# Binding the strand edge and helical face of a BadF-type ATPase domain

An exposed strand edge poses a chemical problem: its backbone groups must trade water for well-aligned hydrogen bonds, while the side chains around it need partners of very different kinds. In this target, a BadF/BadG/BcrA/BcrD type ATPase domain-containing protein from Rathayibacter, such an edge lies beside a helix, amid valines, leucines, arginines and an aspartate.

Target sequence: MLDELPLAVVRTATPLALRIGIDVGGTKTHVAAIGDDGARLDHVLPSSSWRTGALFSDSGNLARLADLIRSLVRLDERTTLAAGMHGCDTPAQVALAARTLERLLAVPVRVVNDAELLGHAARVGECLQMIVGTGAVVVGRTATGATITADGYGWLLSDFGSAPALLRESVREALVRADRDELGDDSLVGALQNAYGVPDLTELALAVTERAGLTEWGGHAPLVFAHADRGSAVALHVITEAARRLAGNVASLLARGALGDCVVAAGGVITNQPRLQHELRLALAEVAPGVRLEVLDAPPVDGALVLAGAAPDERHHPAP

Starting sequence of the 64-residue minibinder: MIYIFFINEAAQKILEEAKKAFREEYREKHGEEISEFFSPEQWEEFYDWFDEEYFDDDGNFIPR

The predicted pose of the binder on its target:
Amino acid sequence: MLDELPLAVVRTATPLALRIGIDVGGTKTHVAAIGDDGARLDHVLPSSSWRTGALFSDSGNLARLADLIRSLVRLDERTTLAAGMHGCDTPAQVALAARTLERLLAVPVRVVNDAELLGHAARVGECLQMIVGTGAVVVGRTATGATITADGYGWLLSDFGSAPALLRESVREALVRADRDELGDDSLVGALQNAYGVPDLTELALAVTERAGLTEWGGHAPLVFAHADRGSAVALHVITEAARRLAGNVASLLARGALGDCVVAAGGVITNQPRLQHELRLALAEVAPGVRLEVLDAPPVDGALVLAGAAPDERHHPAP
Amino acid sequence: MIYIFFINEAAQKILEEAKKAFREEYREKHGEEISEFFSPEQWEEFYDWFDEEYFDDDGNFIPR
């Protein structure tokens, strides 16, 4: 592992960071720095390591972020920075974050909402952006520049299609089917009983409840897809319903004035699960015809690197 | 200019200790403590100090 290396501090006379991209998510912050020669450094840490509460709820948050950036890279007059920031949902918030970081860092700074990074990473024009991984959310922008969202309320109650939600909804569906005497010998349910070390569905429900957590529930998402491939009725239902919820969220944002004829989707679940991609394309065709799905197998921070390399007056250009 | 990068969790612990030592040395020399949130000028002073304290003349890292 990298943290076991003998030397973790890099010293050089050549700048390694002409462009800095930052993805400030709700739970994780991803800093990427890239130099003229293409040398790249990436650092991922919990957002809670520098951010107290919501981004603007503590006036010290942006100072701590600036301190973090300087702890990772030494800045100079050629450095540019762009950040996609969870919590920057309005043009006023974007402008405030950009001005504050420019003052603290003394380099040019661009700020967008973190969910806008996917469009920039994919180099597409006006689009909706979808995350389906440890969480799930759909984001769009309106003609007035406002950011609007659907889902993203968290793994416990929401985030349909995310890894923890797939486990949650599988157990929920199994319980409903059991009450109707319609469960049978579902192979996903058997696999979950084995994974939790319990002999039946009643004990499974208790174990899943007692061991509730983002990582604990989400770690079982691969079983859902594996057992869909084996014909589990529970798994197939849960994946189809996740796709319908995600597509419905796209349709809802379009009805609320979101712009774009493309959804760019990223995150570990959607990028690694062809069955979810297939079901999502079908669901979109039904409820948002004319919207194309682009699945991006690259981290959202790459969109911030693109923005950091753009001229000061350039915006992400819409695709024709 | 020398660029110094603290690229992982182990490096961040080295940074924490180094910032503490730099602040202590600053207090001893000037009689006043600087904030844990360095200004851009204090960061430049810190980087130069760190290079002198944590690297030998050949550029090899010397843990403290």
């Amino acid at each position: 592992m990298l943290d076991e290396l003998p030397l973790a501090v890099v010293r050089t006379a050549t700048p390694l960071a002409l462009r800095i991209g930052i993805d400030v998510g709700g739970t994780k912050t991803h800093v990427a720095a890239i130099g003229d020669d293409g040398a790249r450094l990436d650092h991922v840490l919990p957002s809670s390591s520098w951010r107290t509460g919501a981004l603007f709820s503590d006036s010290g948050n942006l100072a701590r972020l600036a301190d973090l950036i300087r702890s990772l890279v030494r800045l100079d007059e050629r450095t540019t920075l762009a950040a996609g920031m969870h919590g920057c949902d309005t043009p006023a918030q974007v402008a405030l974050a950009a001005r504050t970081l420019e003052r603290l860092l003394a380099v040019p700074v661009r700020v967008v909402n973190d969910a806008e990074l996917l469009g920039h990473a994919a180099r597409v024009g006006e689009c909706l952006q979808m995350i389906v991984g440890t969480g799930a959310v759909v984001v769009g922008r309106t003609a007035t520049g406002a950011t609007i969202t659907a889902d993203g309320y968290g793994w416990l109650l929401s985030d349909f299609g995310s890894a923890p939600a797939l486990l949650r909804e599988s157990v929920r569906e199994a319980l409903v089917r059991a009450d109707r005497d319609e469960l049978g010998d579902d192979s996903l349910v058997g696999a979950l009983q084995n994974a939790y070390g319990v002999p039946d569905l009643t004990e499974l429900a208790l174990a899943v409840t007692e061991r509730a957590g983002l990582t604990e529930w989400g770690g079982h998402a691969p079983l859902v897809f594996a057992h869909a491939d084996r014909g589990s009725a529970v798994a197939l239902h849960v994946i189809t319903e996740a796709a319908r919820r995600l597509a419905g969220n796209v349709a809802s944002l379009l009805a609320r004035g979101a712009l774009g004829d493309c959804v760019v989707a990223a995150g570990g679940v959607i990028t690694n699960q062809p069955r979810l991609q297939h079901e999502l394309r079908l669901a979109l065709a039904e409820v948002a015809p004319g919207v194309r799905l682009e699945v991006l197998d690259a981290p959202p921070v790459d969109g911030a690197l693109v923005l950091a390399g753009a001229a000061p007056d350039e915006r992400h250009h819409p695709a024709p | 200019m020398i660029y110094i990068f603290f690229i992982n969790e182990a490096a961040q612990k080295i940074l924490e200790e180094a910032k503490k030592a730099f602040r202590e040395e600053y207090r001893e020399k000037h009689g006043e403590e600087i904030s844990e949130f360095f200004s851009p000028e204090q960061w430049e002073e810190f980087y130069d100090w760190f290079d002198e304290e944590y690297f030998d003349d050949d550029g090899n890292f010397i843990p403290r």

All structures and binding outcomes here are computed from predicted interfaces, and none is measured. Each mutant is made from, and compared with, the best design so far, called the parent.

## The helical face and the strand edge

The F38E mutant is predicted to be a weaker binder than the parent. The binder's Phe38, in a loop, only grazes target Asp67, yet the glutamate leaves no reliable model of the complex. So small a contact hardly explains the result, although repulsion from the aspartate or poorer packing within the binder could contribute.

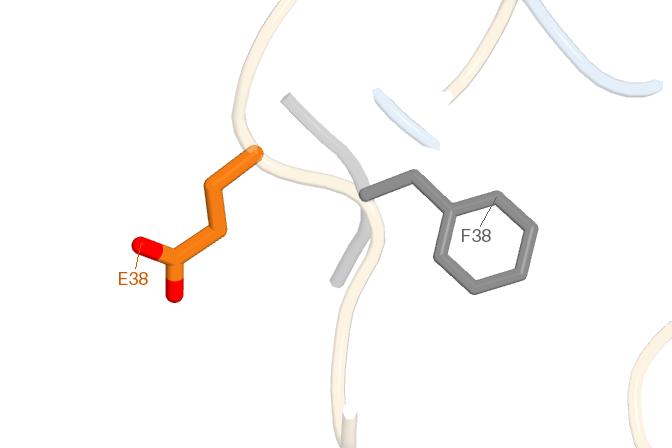
F38E overlaid on the parent's pose, with the old side chain gray and the new one orange; target residues, blue in these close-ups, are too distant to appear. Each close-up shows one of several predicted models, with close polar atoms joined by dashes; the text counts only contacts that most of the models share.

If the binder acquires F5T, the complex is expected to be less stable. Phe5, in the binder's strand, pairs its backbone with target Val10 and rests against target Val10, Leu16, Leu41 and Val73. With threonine, the binding mode becomes uncertain. Threonine suits strands, but is probably too short and polar to cover this hydrophobic patch.

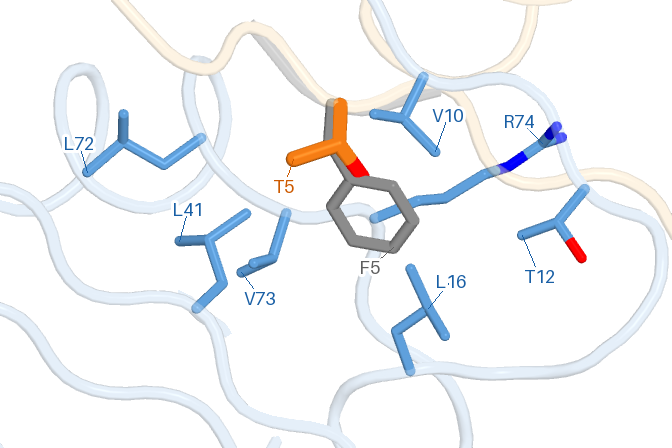
F5T overlaid on the parent's pose, with target Val10, Leu16, Leu41 and Val73.

Introduced into the binder's second helix, D51S lowers the predicted affinity. Asp51 forms a salt bridge with target Arg11, and the serine mutant cannot be placed with confidence. A neutral hydroxyl is presumably a poor substitute for that carboxylate. The starting design remains the parent.

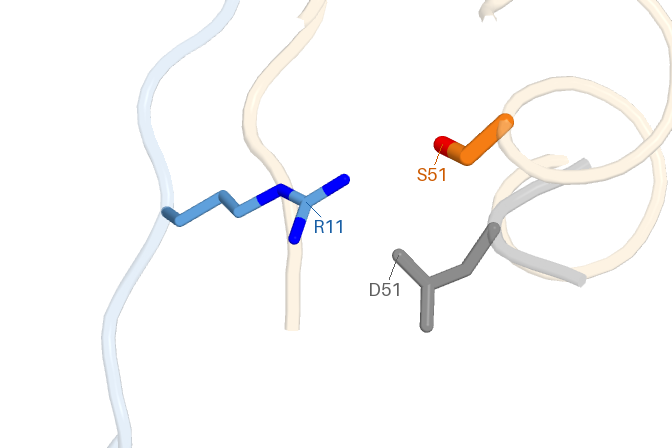
D51S beside target Arg11.

## The binder's amino terminus

Set against the parent, the M1A mutant is a stronger binder in the prediction, and becomes the new parent. The binder's Met1 lies against target Arg74, whereas alanine touches target Pro15.

Its neighbours adjust. Binder Tyr3 gains contact with target Leu16 and Leu18 but loses its backbone pairing with target Thr12. Binder Ile4 reaches target Val9, while binder Ile2 releases target Ala13 and Arg74. A smaller terminal residue may let the segment settle closer to the leucines.

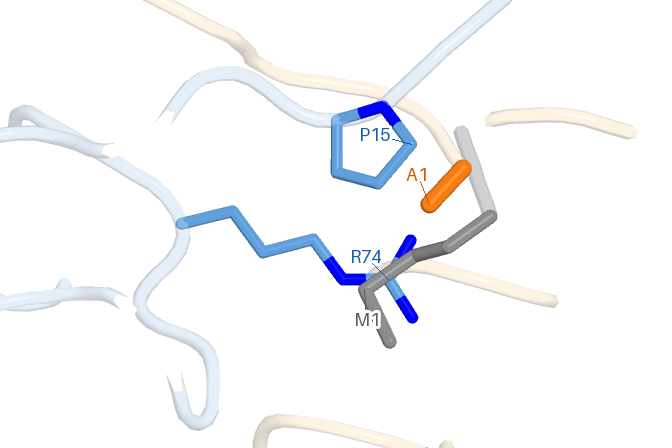
M1A with target Pro15 and Arg74.

With Y3T, the modelled complex is much more stable, and the mutation is carried forward. Tyr3, in the binder's strand, contacts target Pro15, Leu16 and Leu18, and hydrogen-bonds to target Asp76 and the Leu16 backbone. Threonine gives up Pro15 and Asp76, keeps the interactions with the leucines, and both touches target Thr12 and restores backbone pairing with it.

Nearby, binder Ala1 meets target Arg74 and binder Ile2 meets target Thr12 and Thr14, although binder Ile4 loses target Val9 and a backbone bond to Val10. A compact, β-branched residue probably lets the strand lie closer while still offering a hydroxyl.

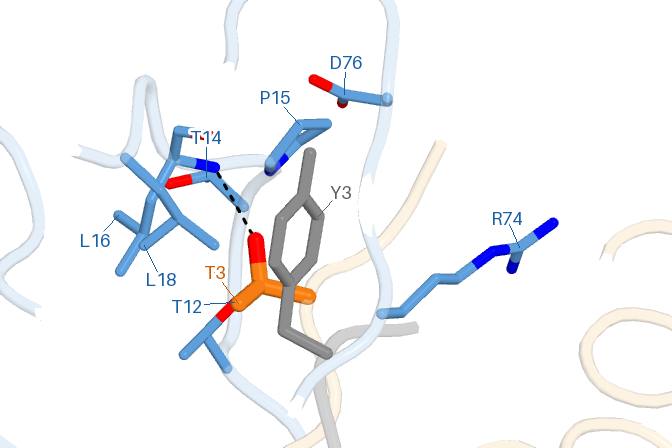
Y3T among target Thr12, Pro15, Leu16, Leu18 and Asp76.

## Against the target helix

F37Y severely compromises the predicted affinity. Phe37, in a binder loop, lies on Arg64 and Asp67 of the target helix, and the tyrosine mutant has no dependable bound arrangement. The added hydroxyl may crowd the helix or be buried without a partner. Charged target residues evidently need not favor a more polar ring.

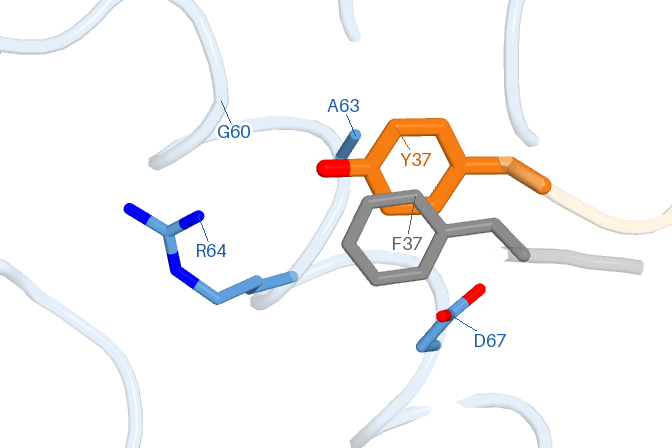
F37Y with target Gly60, Ala63, Arg64 and Asp67.

The L15I mutant is computed to bind more weakly than the parent and is set aside. At this position in the binder's first helix, either isomer touches target Ser71. Elsewhere, binder Ile14 and Phe61 gain target Leu5, and binder Lys19 hydrogen-bonds to target Ser71. The binder's first two residues, however, lose target Arg74, Thr12 and Thr14. The local contact does not explain the decline, which may reflect a shift in the whole binder.

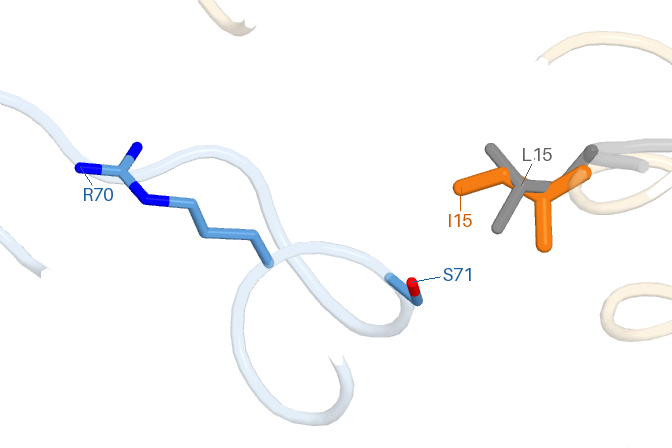
L15I beside target Arg70 and Ser71.

## Along the paired strands

Given I2V, the complex is predicted to be about as stable as before, so the parent stands. The binder's Ile2, just before its strand, touches target Arg11, Thr12, Thr14 and Pro15. Valine retains only Arg11, and binder Ala1 leaves target Arg74. These peripheral contacts appear to contribute little.

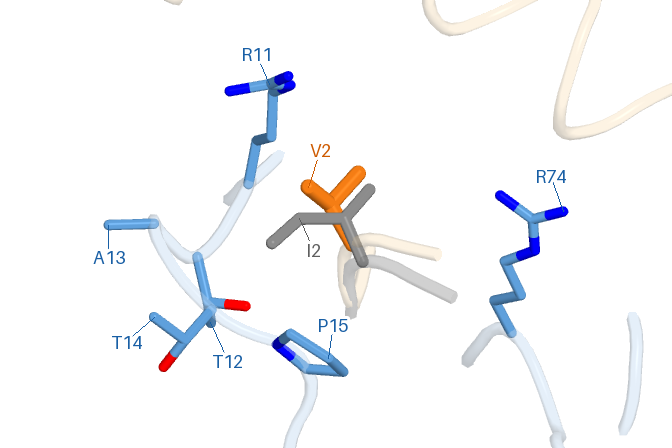
I2V with target Arg11, Thr12, Thr14 and Pro15.

Introduced together, I2P, I7V and L15I improve the predicted affinity, and all three pass into the new parent. The binder's Pro2 touches only target Arg11, and binder Ala1 again leaves target Arg74. Just after the binder's strand, Val7 gives up the isoleucine's contact with target Leu7, but preserves backbone pairing with target Ala8 and packing against Ala8, Val10 and Leu41. Binder Ile15 stays on target Ser71.

Proline may stiffen the terminus, and valine may fit more snugly, but neither can be credited separately. L15I, unfavorable alone, is either outweighed or behaves differently in this company.

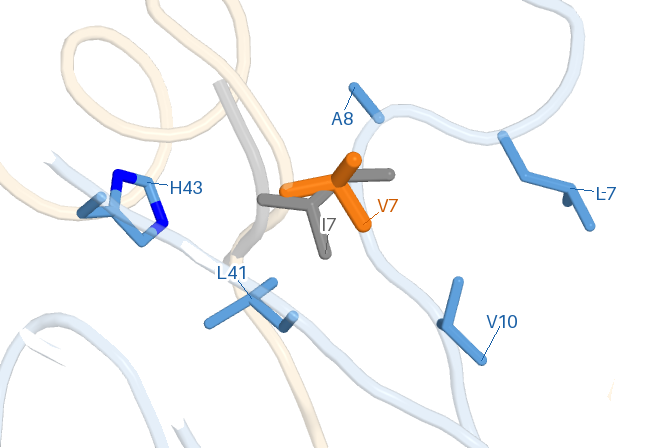
I7V with target Leu7, Ala8, Val10, Leu41 and His43.

The I4E mutant is modelled as a far weaker binder than the parent. Ile4, in the binder's strand, packs against target Arg11 and pairs its backbone with target Arg74. Although glutamate might seem to suit these arginines, no convincing complex emerges. Isoleucine's preference for strands and its nonpolar surface probably matter more here than charge complementarity.

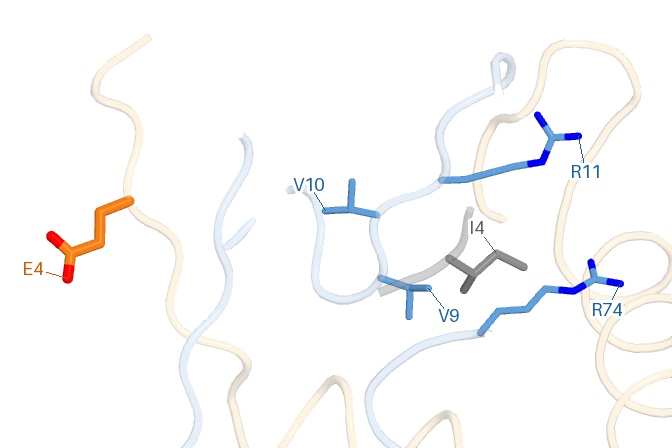
I4E overlaid on the parent's pose, with target Val9, Val10, Arg11 and Arg74.

With F5L, the computed stability of the complex is essentially unchanged, and the parent keeps its phenylalanine. The binder's Phe5 now covers target Val10, Leu16, Leu18, Leu41 and Val73. Leucine packs only on Leu41 and Val73 but maintains backbone pairing with Val10, while binder Trp43 gains target Ser71. Taken with F5T, this suggests that the position needs hydrophobic bulk but not necessarily a ring.

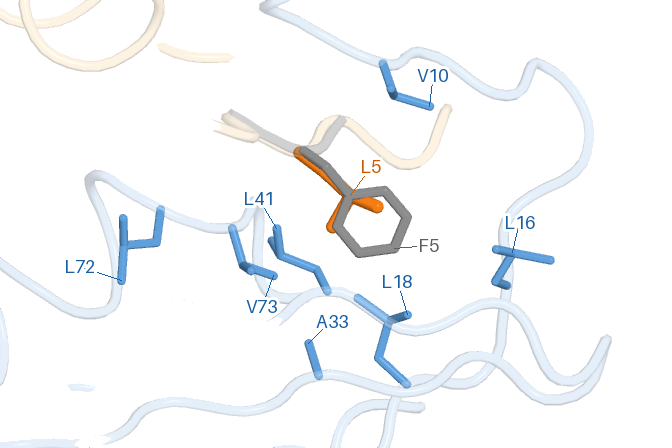
F5L among target Val10, Leu16, Leu18, Leu41 and Val73.

## Around target Ala8 and Val9

Combined, V7W, A11I and E44W sharply reduce the predicted affinity. In the parent, binder Val7 fits against target Ala8, Val10 and Leu41, Ala11 of the binder's first helix touches target Ala8, and Glu44 of its second helix forms a salt bridge with target Arg74. The mutant has no trustworthy placement. Crowding around Ala8 and loss of the salt bridge are both plausible causes, and cannot be separated.

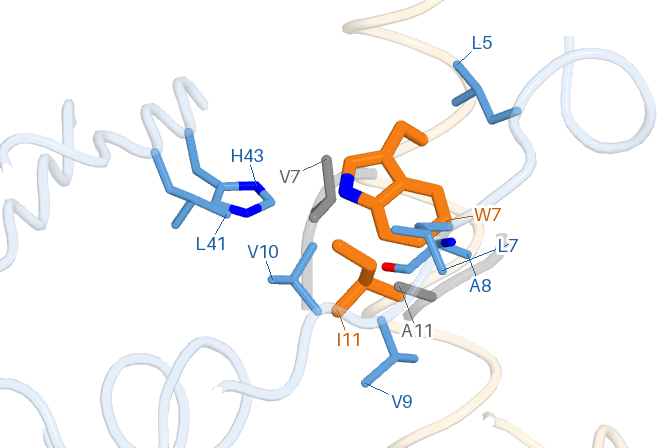
V7W and A11I overlaid on the parent's pose, with target Ala8, Val9, Val10 and Leu41.

The F50N mutant is expected to bind far more weakly than the parent. Phe50, in the binder's second helix, packs against target Val9, and asparagine leaves the docking unresolved. A small polar amide is poorly suited to covering valine, and removing the ring may also loosen the binder's own core.

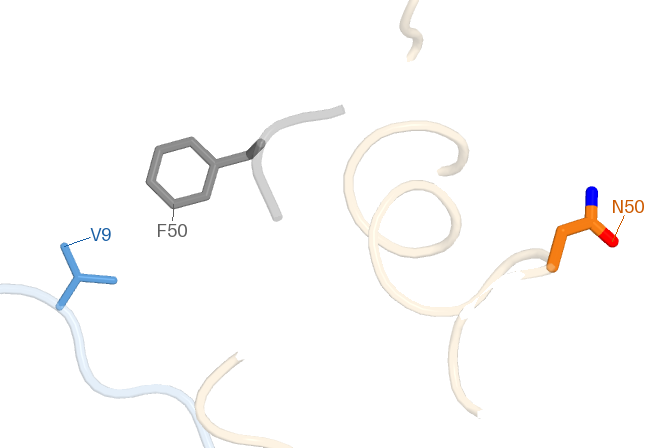
F50N overlaid on the parent's pose, beside target Val9.

If the binder takes on F6I, N8M and K19T, the predicted complex is much less stable. Phe6, in the binder's strand, packs on target Val9 and Leu72, with backbone hydrogen bonds to Leu72 and His43. The binder's Asn8, in a loop, touches target Ala8, and Lys19 of its first helix makes a salt bridge with target Asp67 and a hydrogen bond to Ser71. No binding mode is well supported for the mutant. Lost aromatic packing or lost charge could be responsible, but no single mutation is isolated.

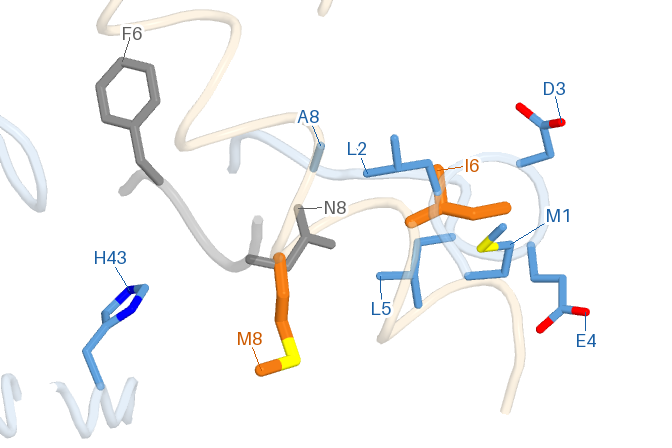
N8M and F6I overlaid on the parent's pose, with target Leu5, Ala8 and His43.

## What the target wants from a binder

The best design carries M1A, I2P, Y3T, I7V and L15I. It is predicted to bind far more strongly than the starting design, through a confidently modelled interface.

Its sequence: APTIFFVNEAAQKIIEEAKKAFREEYREKHGEEISEFFSPEQWEEFYDWFDEEYFDDDGNFIPR

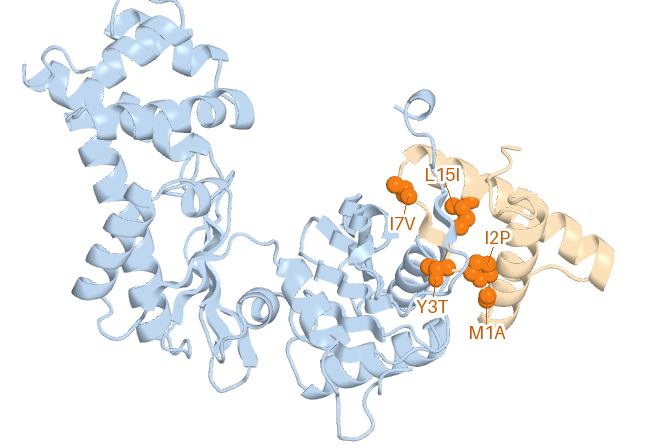
The whole complex, with the target pale blue, the binder pale orange and side chains that differ from the start shown as orange spheres.

The predictions favor a binder whose residues 3 to 7 pair with the target backbone at Thr12, Val10 and Ala8 on one side and Arg74 and Leu72 on the other. In the binder, they prefer a small residue at position 1, threonine at 3, isoleucine over glutamate at 4, and phenylalanine or leucine at 5, with more latitude at 2.

Around the strand, they favor keeping binder Phe37 against the target helix, Phe50 on target Val9, and Asp51 opposite target Arg11. The model also pairs binder Glu44 and Asp48 with target Arg74, and binder Lys19 with target Asp67, although none of these is tested alone.

The predictions disfavor polar replacements at binder positions 4, 5, 37, 38 and 50, even a single added hydroxyl at 37, and loss of the charge at 51. Extra bulk near target Ala8 and replacement of binder Phe6 also warrant caution, on the weaker evidence of combined mutations.